The target was an AlpA family phage regulatory protein from Pseudomonadota. Its site centred on a helix bearing small hydroxyl side chains and leucines, with basic residues on the strands and loop nearby.

Target sequence: MNSNCFKTIEQTSEIVSLSKSTILLWESQGRFPKAIRLSKKKRVWHSADIDQWVNLMHQSSQCFDGEEN

The starting design was an 85-residue minibinder: QNAAEKEEAEKLIARIDILANKLIDKLVKEGKLTDEKLIESMRSRFSGHVALFRKKVDEGEYEDVIEFAPDALKEIKNLEKKFSQ

Here is the predicted structure of the unmutated complex.
């Protein structure tokens, strides 16, 4: 049901803790998922794309202190 | 496209460009910002905002600039406050 919901830029900003202008900048630079343009004035992100991006940021912040690869 | 909206959008872009560079230049001159990679990152971040919003003006999307450029101006003010402590 909610696994395919769409988030506005306001909702996305709250979820990822980035300002709206930073989200737009990072999107334009390929550093954030591309929005779906519903109209000239309305953009949304699929929740799965936001979740995937969050997971990638979590992975990149992990420390590997063990002797495993 | 509304001429008043275009003028407002252009003013906002100019303010971002001027204020960001003045802040970074001030912090470098005062010795509060010395890491060359960080300096470049900060300049690139705000020049990126300017470039993004200029492209939107070129495409006639003035409302996006009016809506979101103030957020970039807020980021500059927040950054200034962080270095003023």
């Amino acid at each position: 049901m909610n696994s395919n919901c769409f988030k506005t830029i306001e909702q996305t900003s709250e979820i990822v803790s980035l300002s709206k202008s930073t989200i737009l900048l990072w999107e334009s630079q390929g550093r954030f998922p591309k929005a779906i343009r519903l109209s000239k004035k309305k953009r949304v992100w699929h929740s799965a794309d936001i979740d995937q991006w969050v997971n990638l940021m979590h992975q990149s912040s992990q420390c590997f202190d063990g002797e495993e690869n | 496209q509304n001429a008043a909206e275009k003028e407002e959008a252009e003013k906002l872009i100019a303010r971002i460009d001027i204020l960001a560079n003045k802040l970074i230049d001030k912090l470098v001159k005062e010795g509060k910002l010395t890491d060359e990679k960080l300096i470049e990152s900060m300049r690139s971040r705000f020049s990126g905002h300017v470039a993004l919003f200029r492209k939107k003006v070129d495409e006639g999307e003035y409302e996006d600039v009016i809506e979101f450029a103030p957020d970039a101006l807020k980021e500059i003010k927040n950054l200034e406050k962080k270095f003023s402590q």

From the binder's second helix, His49 hydrogen-bonded to target Ser21, and Leu52 lay against target Leu24 and Leu25. From its third helix, Phe68 met target Ile9, Lys20 and Leu24, Asp64 paired with target Arg43, and Asp71 and Glu75 hydrogen-bonded to the target stretch from Ser19 to Thr22. All structures and binding outcomes here came from computation, not experiment. Each variant was made from, and compared with, the best design so far, called the working design.

## Variant 1: E30D

Glu30, in the binder's first helix, had no lasting contact with the target. Relative to the starting design, E30D made the predicted interaction neither stronger nor weaker. Aspartate made no steady contact either, so shortening this side chain probably mattered little. The replacement was not kept.

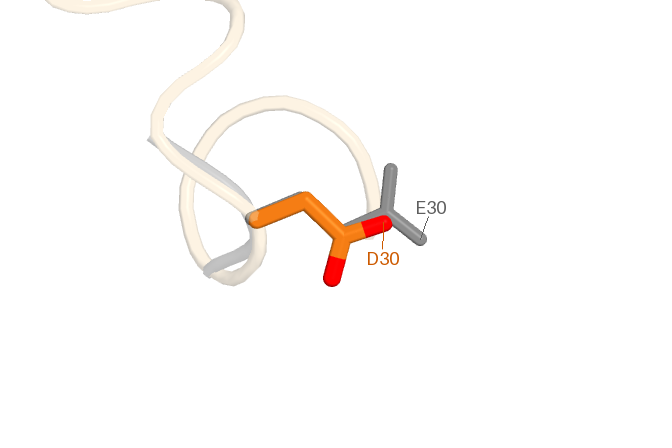
E30D, with the old binder laid onto the new pose, the old side chain gray and the new one orange; target residues, blue elsewhere, were too distant to draw. Only one of the repeated predictions is pictured each time, with dashes for its possible hydrogen bonds; the text follows the consensus of the predictions, so the two can differ.

## Variant 2: E40A and R45H

In the binder's second helix, Glu40 had no steady partner and Arg45 only grazed target Leu25. In the variant with E40A and R45H, predicted recognition of the target was far better. His45 settled against target Thr22, and the backbone of binder Ala72 gained a hydrogen bond to target Ser21. Since Ala40 made no steady contact, the compact histidine ring seemed the likelier cause, although neither replacement was tested alone. Both entered the working design.

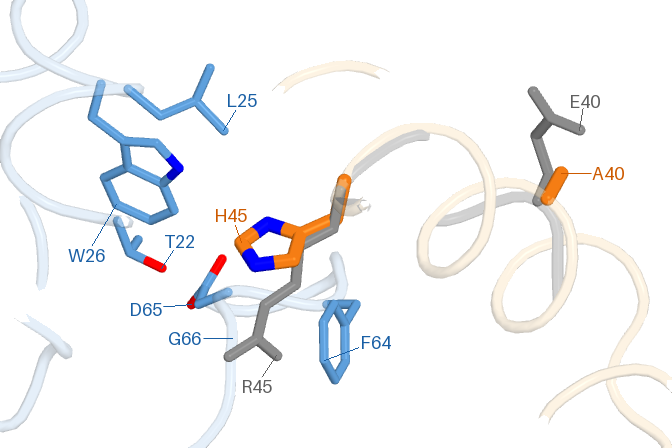
R45H and E40A, with the old binder laid onto the new pose, near target Thr22, Leu25 and Phe64.

## Variant 3: L38F and F68E

Binder Leu38, in the second helix, had no regular contact, while Phe68 rested on target Ile9, Lys20 and Leu24. Against the working design, this variant's predicted binding was judged worse. Phe38 reached target Phe64, and Glu68 formed a salt bridge with target Arg43 but kept only Leu24 of its old partners. Among other changes, binder Asp64 lost its own bridge to Arg43. The new contacts may not have repaid the loss of aromatic packing, and the pair was dropped.

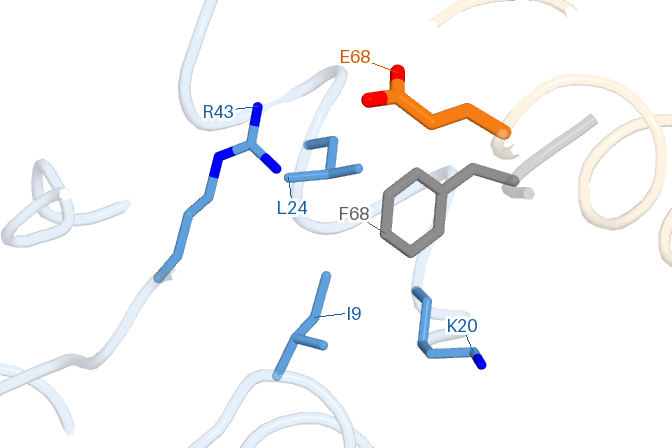
F68E with target Ile9, Lys20, Leu24 and Arg43.

## Variant 4: D64W

The binder was altered by D64W, which removed the third helix's salt bridge to target Arg43. Its modelled grip stayed about as it was. Trp64 lay against target Leu24, while binder Leu52 moved from that leucine to target Ser28, and binder Lys56 no longer sat near the similarly charged Arg43. New packing and less repulsion may have offset the lost bridge. Asp64 was retained.

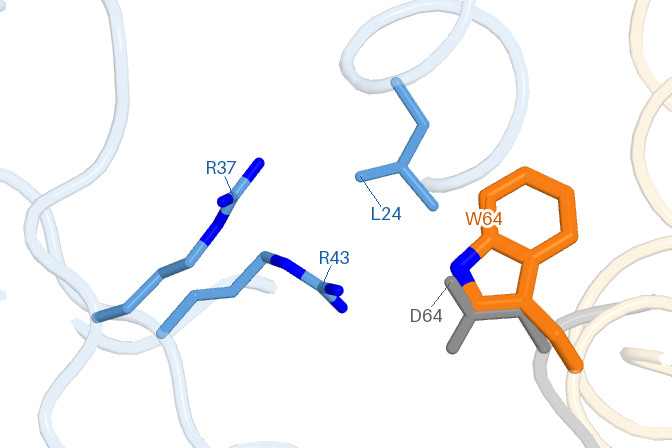
D64W with target Leu24, Arg37 and Arg43.

## Variant 5: H45F and G48S

In the second helix, binder His45 rested on target Thr22 and Gly48 brushed target Leu25. Following H45F and G48S, the complex was predicted to be far less stable. Phe45 only skimmed Thr22 and Leu25, while Ser48 pressed against Leu25. Phenylalanine may have suited the threonine less well than a polar ring did, or serine may have crowded a close approach between helices. Neither replacement was kept.

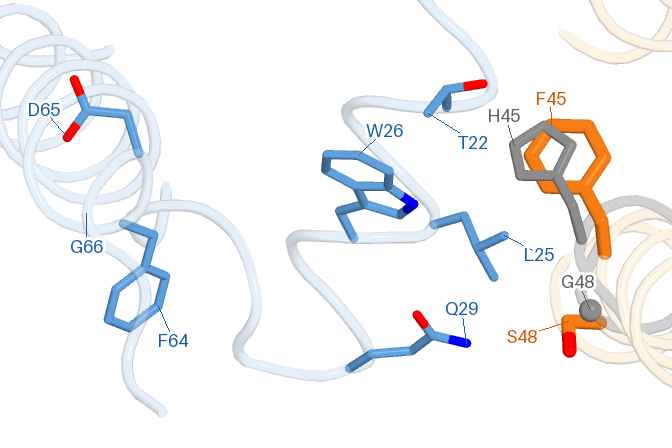
H45F and G48S with target residues including Thr22, Leu25, Trp26 and Gln29.

## Variant 6: K56E and E75D

Binder Lys56, in the second helix, sat near the positive charge of target Arg43, and Glu75, in the third, hydrogen-bonded to target Ser19 and Thr22. Relative to the working design, the two replacements made the computed interaction weaker. Glu56 did form a salt bridge with Arg43, but Asp75 bonded to target Ser19 and Ser21, and the binder shifted position. The contacts did not reveal which replacement was responsible, and both were discarded.

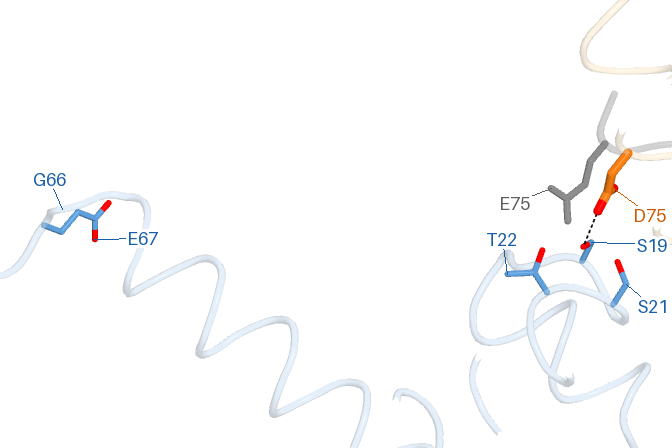
E75D with target residues including Ser19, Ser21 and Thr22.

## Variant 7: M42W and F68W

Binder Met42, in the second helix, had no steady partner, whereas Phe68 covered target Ile9, Lys20 and Leu24. With tryptophan at both positions, predicted recognition was poorer. Trp68 kept the same partners and Trp42 just reached target Glu67, but binder Leu52 lost target Leu24 and binder His49 lost its bond to target Ser21. The larger rings may have nudged the second helix out of place. The working design stood.

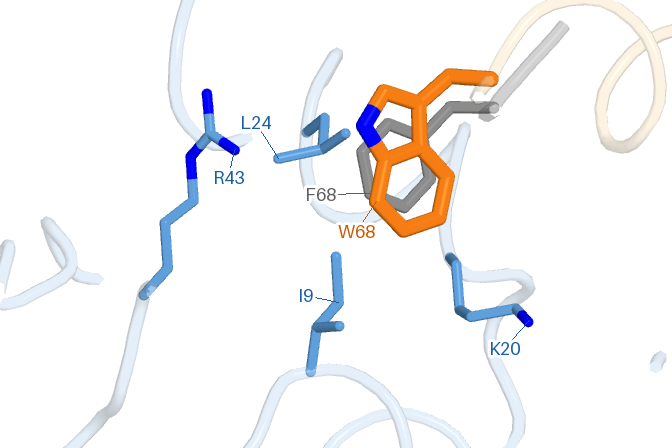
F68W with target Ile9, Lys20, Leu24 and Arg43.

## Variant 8: F53V

Phe53, in the binder's second helix, made only glancing contact with target Ser21. When F53V was set against the working design, its modelled binding was judged worse. Valine had no steady contact, binder His49 lost its hydrogen bond to Ser21, and binder Asp71 came away from target Lys20. The phenyl ring perhaps supported neighbouring interface residues, and it was retained.

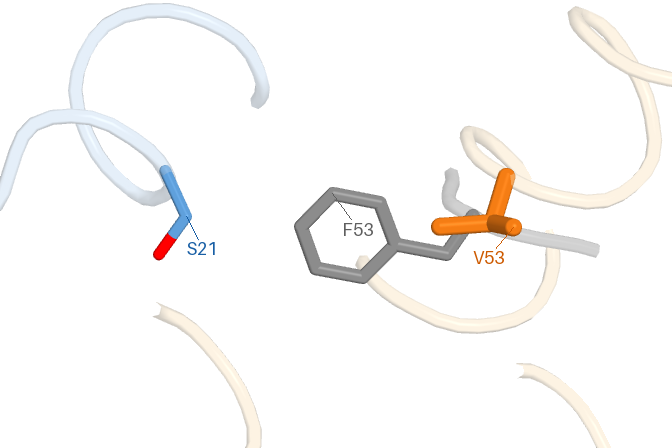
F53V with target Ser21.

## Variant 9: D71E and L79F

The binder's third helix was altered at Asp71, which lay against target Lys20 and Ser21, and at Leu79, which had no regular contact. The predicted grip was thereby loosened. Glu71 touched only Lys20, and Phe79 found no partner. With charge unchanged, the longer acid may have fitted poorly beside Ser21, though an effect of L79F could not be excluded. Neither was carried forward.

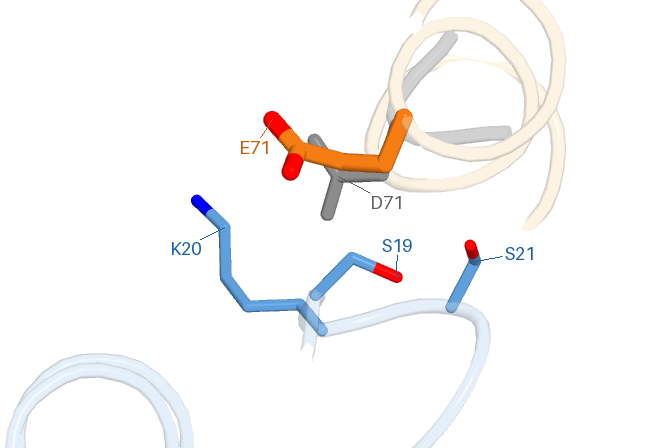
D71E with target Ser19, Lys20 and Ser21.

## Variant 10: S41W and F68Q

Binder Ser41, in the second helix, made no lasting contact, and Phe68 sat on target Ile9, Lys20 and Leu24. Following S41W and F68Q, the modelled complex was far less stable. The binder could not be placed reliably, so no new contacts could be read. A polar amide on that largely nonpolar patch was a plausible cause, but the added bulk at position 41 could also have contributed. Both were dropped.

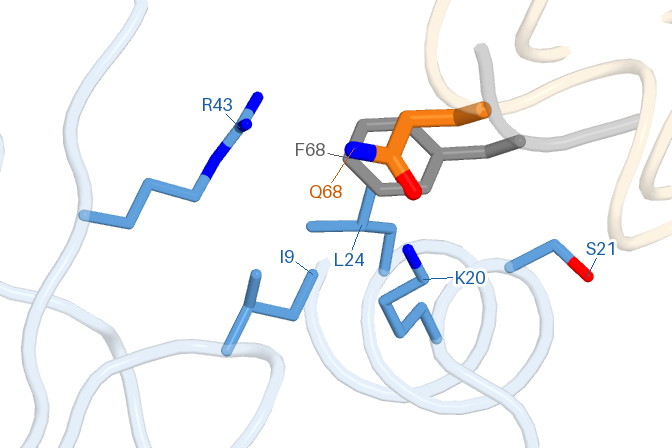
F68Q with target residues including Ile9, Lys20 and Leu24.

## Variant 11: E63H

Glu63, in the binder's third helix, lightly touched target Lys41. Relative to the working design, E63H left the predicted interaction about as strong as before. His63 lay against target Lys40 and Lys41 and hydrogen-bonded to the Lys40 backbone. These loop contacts may merely have made up for the lost attraction between acid and lysine. Glu63 stayed.

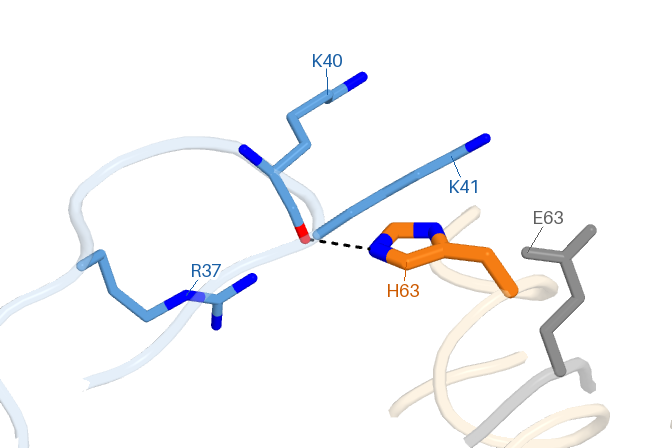
E63H with target Arg37, Lys40 and Lys41.

## Variant 12: D71L

This replacement put a nonpolar side chain of similar shape where binder Asp71 met target Lys20 and Ser21. In the D71L variant, computed recognition was poorer. Leu71 kept only Lys20. Binder His49 gained a bond to the Ser21 backbone, but binder Ala72 lost its bond to that serine and Glu75 lost its packing against target Ser19. This polar end of the target helix appeared to prefer a small acid, and Asp71 was kept.

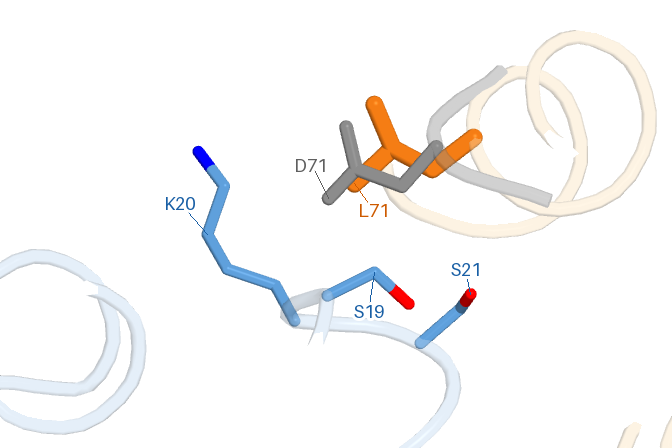
D71L with target Ser19, Lys20 and Ser21.

## Variant 13: D71G and A72R

In the third helix, binder Asp71 touched target Lys20 and Ser21, and Ala72 bonded to that serine through its backbone. Compared with the working design, this variant's predicted binding was judged far worse. No dependable arrangement of the complex emerged. Glycine could have removed contacts and weakened the helix, while arginine could have brought bulk and positive charge too near Lys20. The pair was discarded.

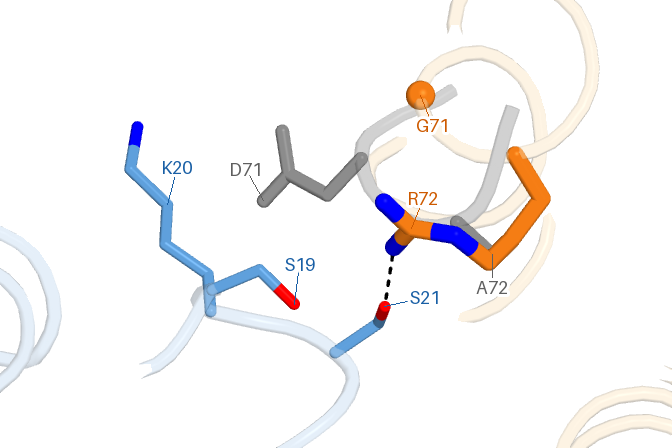
D71G and A72R with target Ser19, Lys20 and Ser21.

## Variant 14: H45N and N78D

The binder was altered at His45, which leaned on target Thr22, and at Asn78 in the third helix, which grazed target Glu68. Its expected grip was loosened. Asn45 only brushed target Leu25, Asp78 had no steady contact, and binder Glu75 stopped packing against target Ser19. Asparagine may have been too small to stand in for the ring, or Glu68 may have repelled the new acid. Neither was adopted.

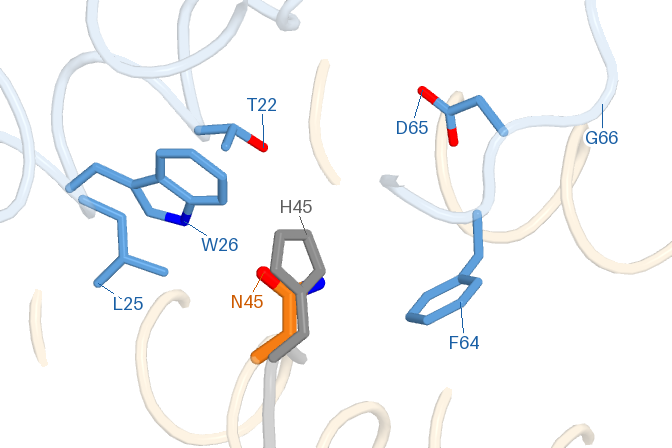
H45N with target residues including Thr22, Leu25 and Phe64.

## Variant 15: G48I

Gly48, in the binder's second helix, lay just within reach of target Leu25. Following G48I, the complex was computed to be far less stable. The binder had no reliable placement. As the only change, the branched side chain most likely blocked a close approach to the target helix that glycine allowed. Gly48 remained.

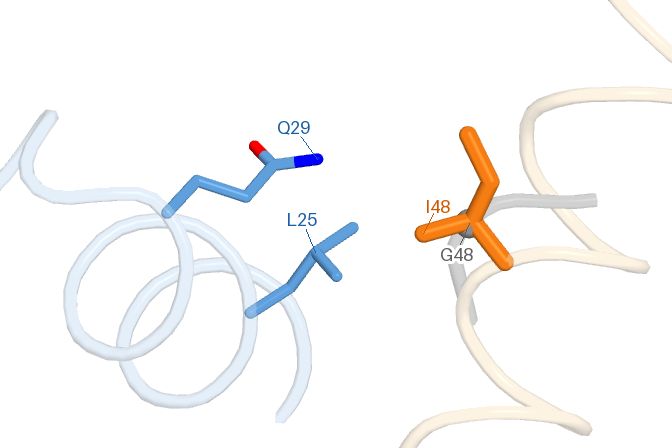
G48I with target Leu25 and Gln29.

## Variant 16: H49T

Binder His49, in the second helix, hydrogen-bonded to target Ser21 and lay against both it and target Leu25. Relative to the working design, H49T made the predicted interaction stronger. Thr49 only skimmed Leu25, and binder Ala72 also lost its bond to Ser21, but binder His45 gained packing against Leu25. The contacts did not fully explain the gain, though a smaller residue may have let the helix seat better. H49T joined the working design.

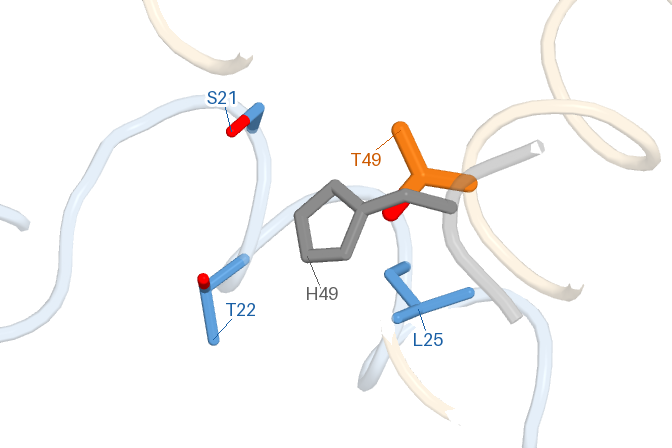
H49T with target Ser21, Thr22 and Leu25.

## Variant 17: K56W and E75Q

Binder Lys56 sat close to the like charges of target Arg37 and Arg43, and Glu75 hydrogen-bonded to target Ser19 and Thr22. In the variant with K56W and E75Q, predicted recognition was better. Trp56 rested on target Leu24, while Gln75 preserved the hydrogen bonds and reached target Gly66. Binder His45, Phe46 and Lys82 gained contacts with Gly66, Phe64 and Glu68, respectively, in the target's tail, although binder Leu52 lost target Leu25. Relief of repulsion and broader packing could both have helped. The replacements were kept together.

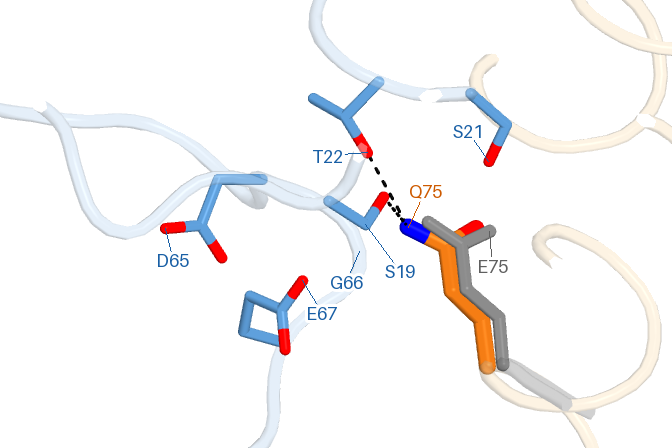
E75Q with target residues including Ser19, Thr22 and Gly66.

## Variant 18: K55R and Q75D

Binder Lys55, in the second helix, had no steady partner, and Gln75 engaged target Ser19, Thr22 and Gly66. Against the working design, this variant's computed binding was judged about equivalent. Arg55 grazed target Ser28, and Asp75 bonded to target Ser19 and Ser21. The binder shifted, and its Leu38, Met42 and His45 lost target Phe64, suggesting that these tail contacts were dispensable or compensated. Neither replacement was kept.

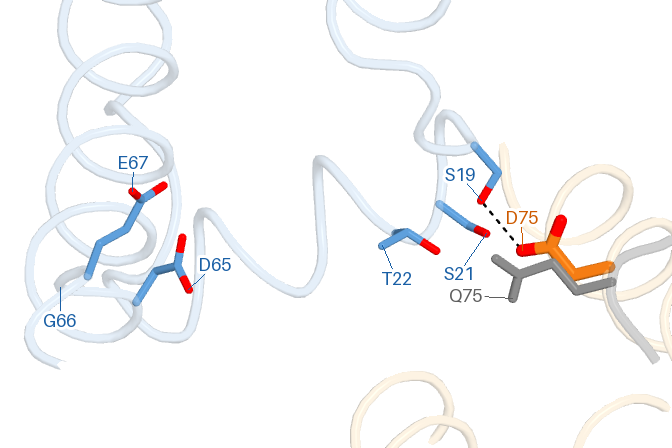
Q75D with target residues including Ser19, Ser21 and Thr22.

## The resulting design

The best design was variant 17, which carried E40A, R45H, H49T, K56W and E75Q. It was predicted to bind far better than the start, with a confidently modelled interface.

Final sequence: QNAAEKEEAEKLIARIDILANKLIDKLVKEGKLTDEKLIASMRSHFSGTVALFRKWVDEGEYEDVIEFAPDALKQIKNLEKKFSQ

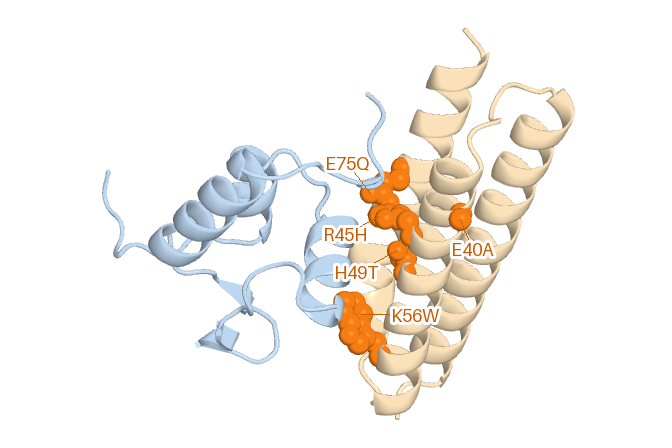
The final complex, with the target pale blue, the binder pale orange and side chains that differ from the start as orange spheres.

The predictions favored nonpolar cover for target Leu24, supplied by binder Leu52, Trp56 and Phe68, the last also reaching target Ile9 and Lys20. Every variant that replaced Phe68 fared worse, though each carried a second change. Facing target Thr22 and Leu25, the preferred binder residues were histidine at 45, glycine at 48 and the modest threonine at 49, with Phe53 as likely support.

Along target Ser19 to Thr22, the predictions favored polar partners: aspartate at binder position 71 and a hydrogen-bonding residue such as glutamine at 75. At the edges, binder Glu63 and Asp64 paired with the target's basic residues but could each be exchanged without clear cost, and nonpolar binder residues gathered around target Phe64. The changes to avoid were bulk at 48, loss of the rings at 45, 53 or 68, and a longer, nonpolar or absent side chain at 71. An added salt bridge or hydrogen bond did not by itself signal better predicted binding.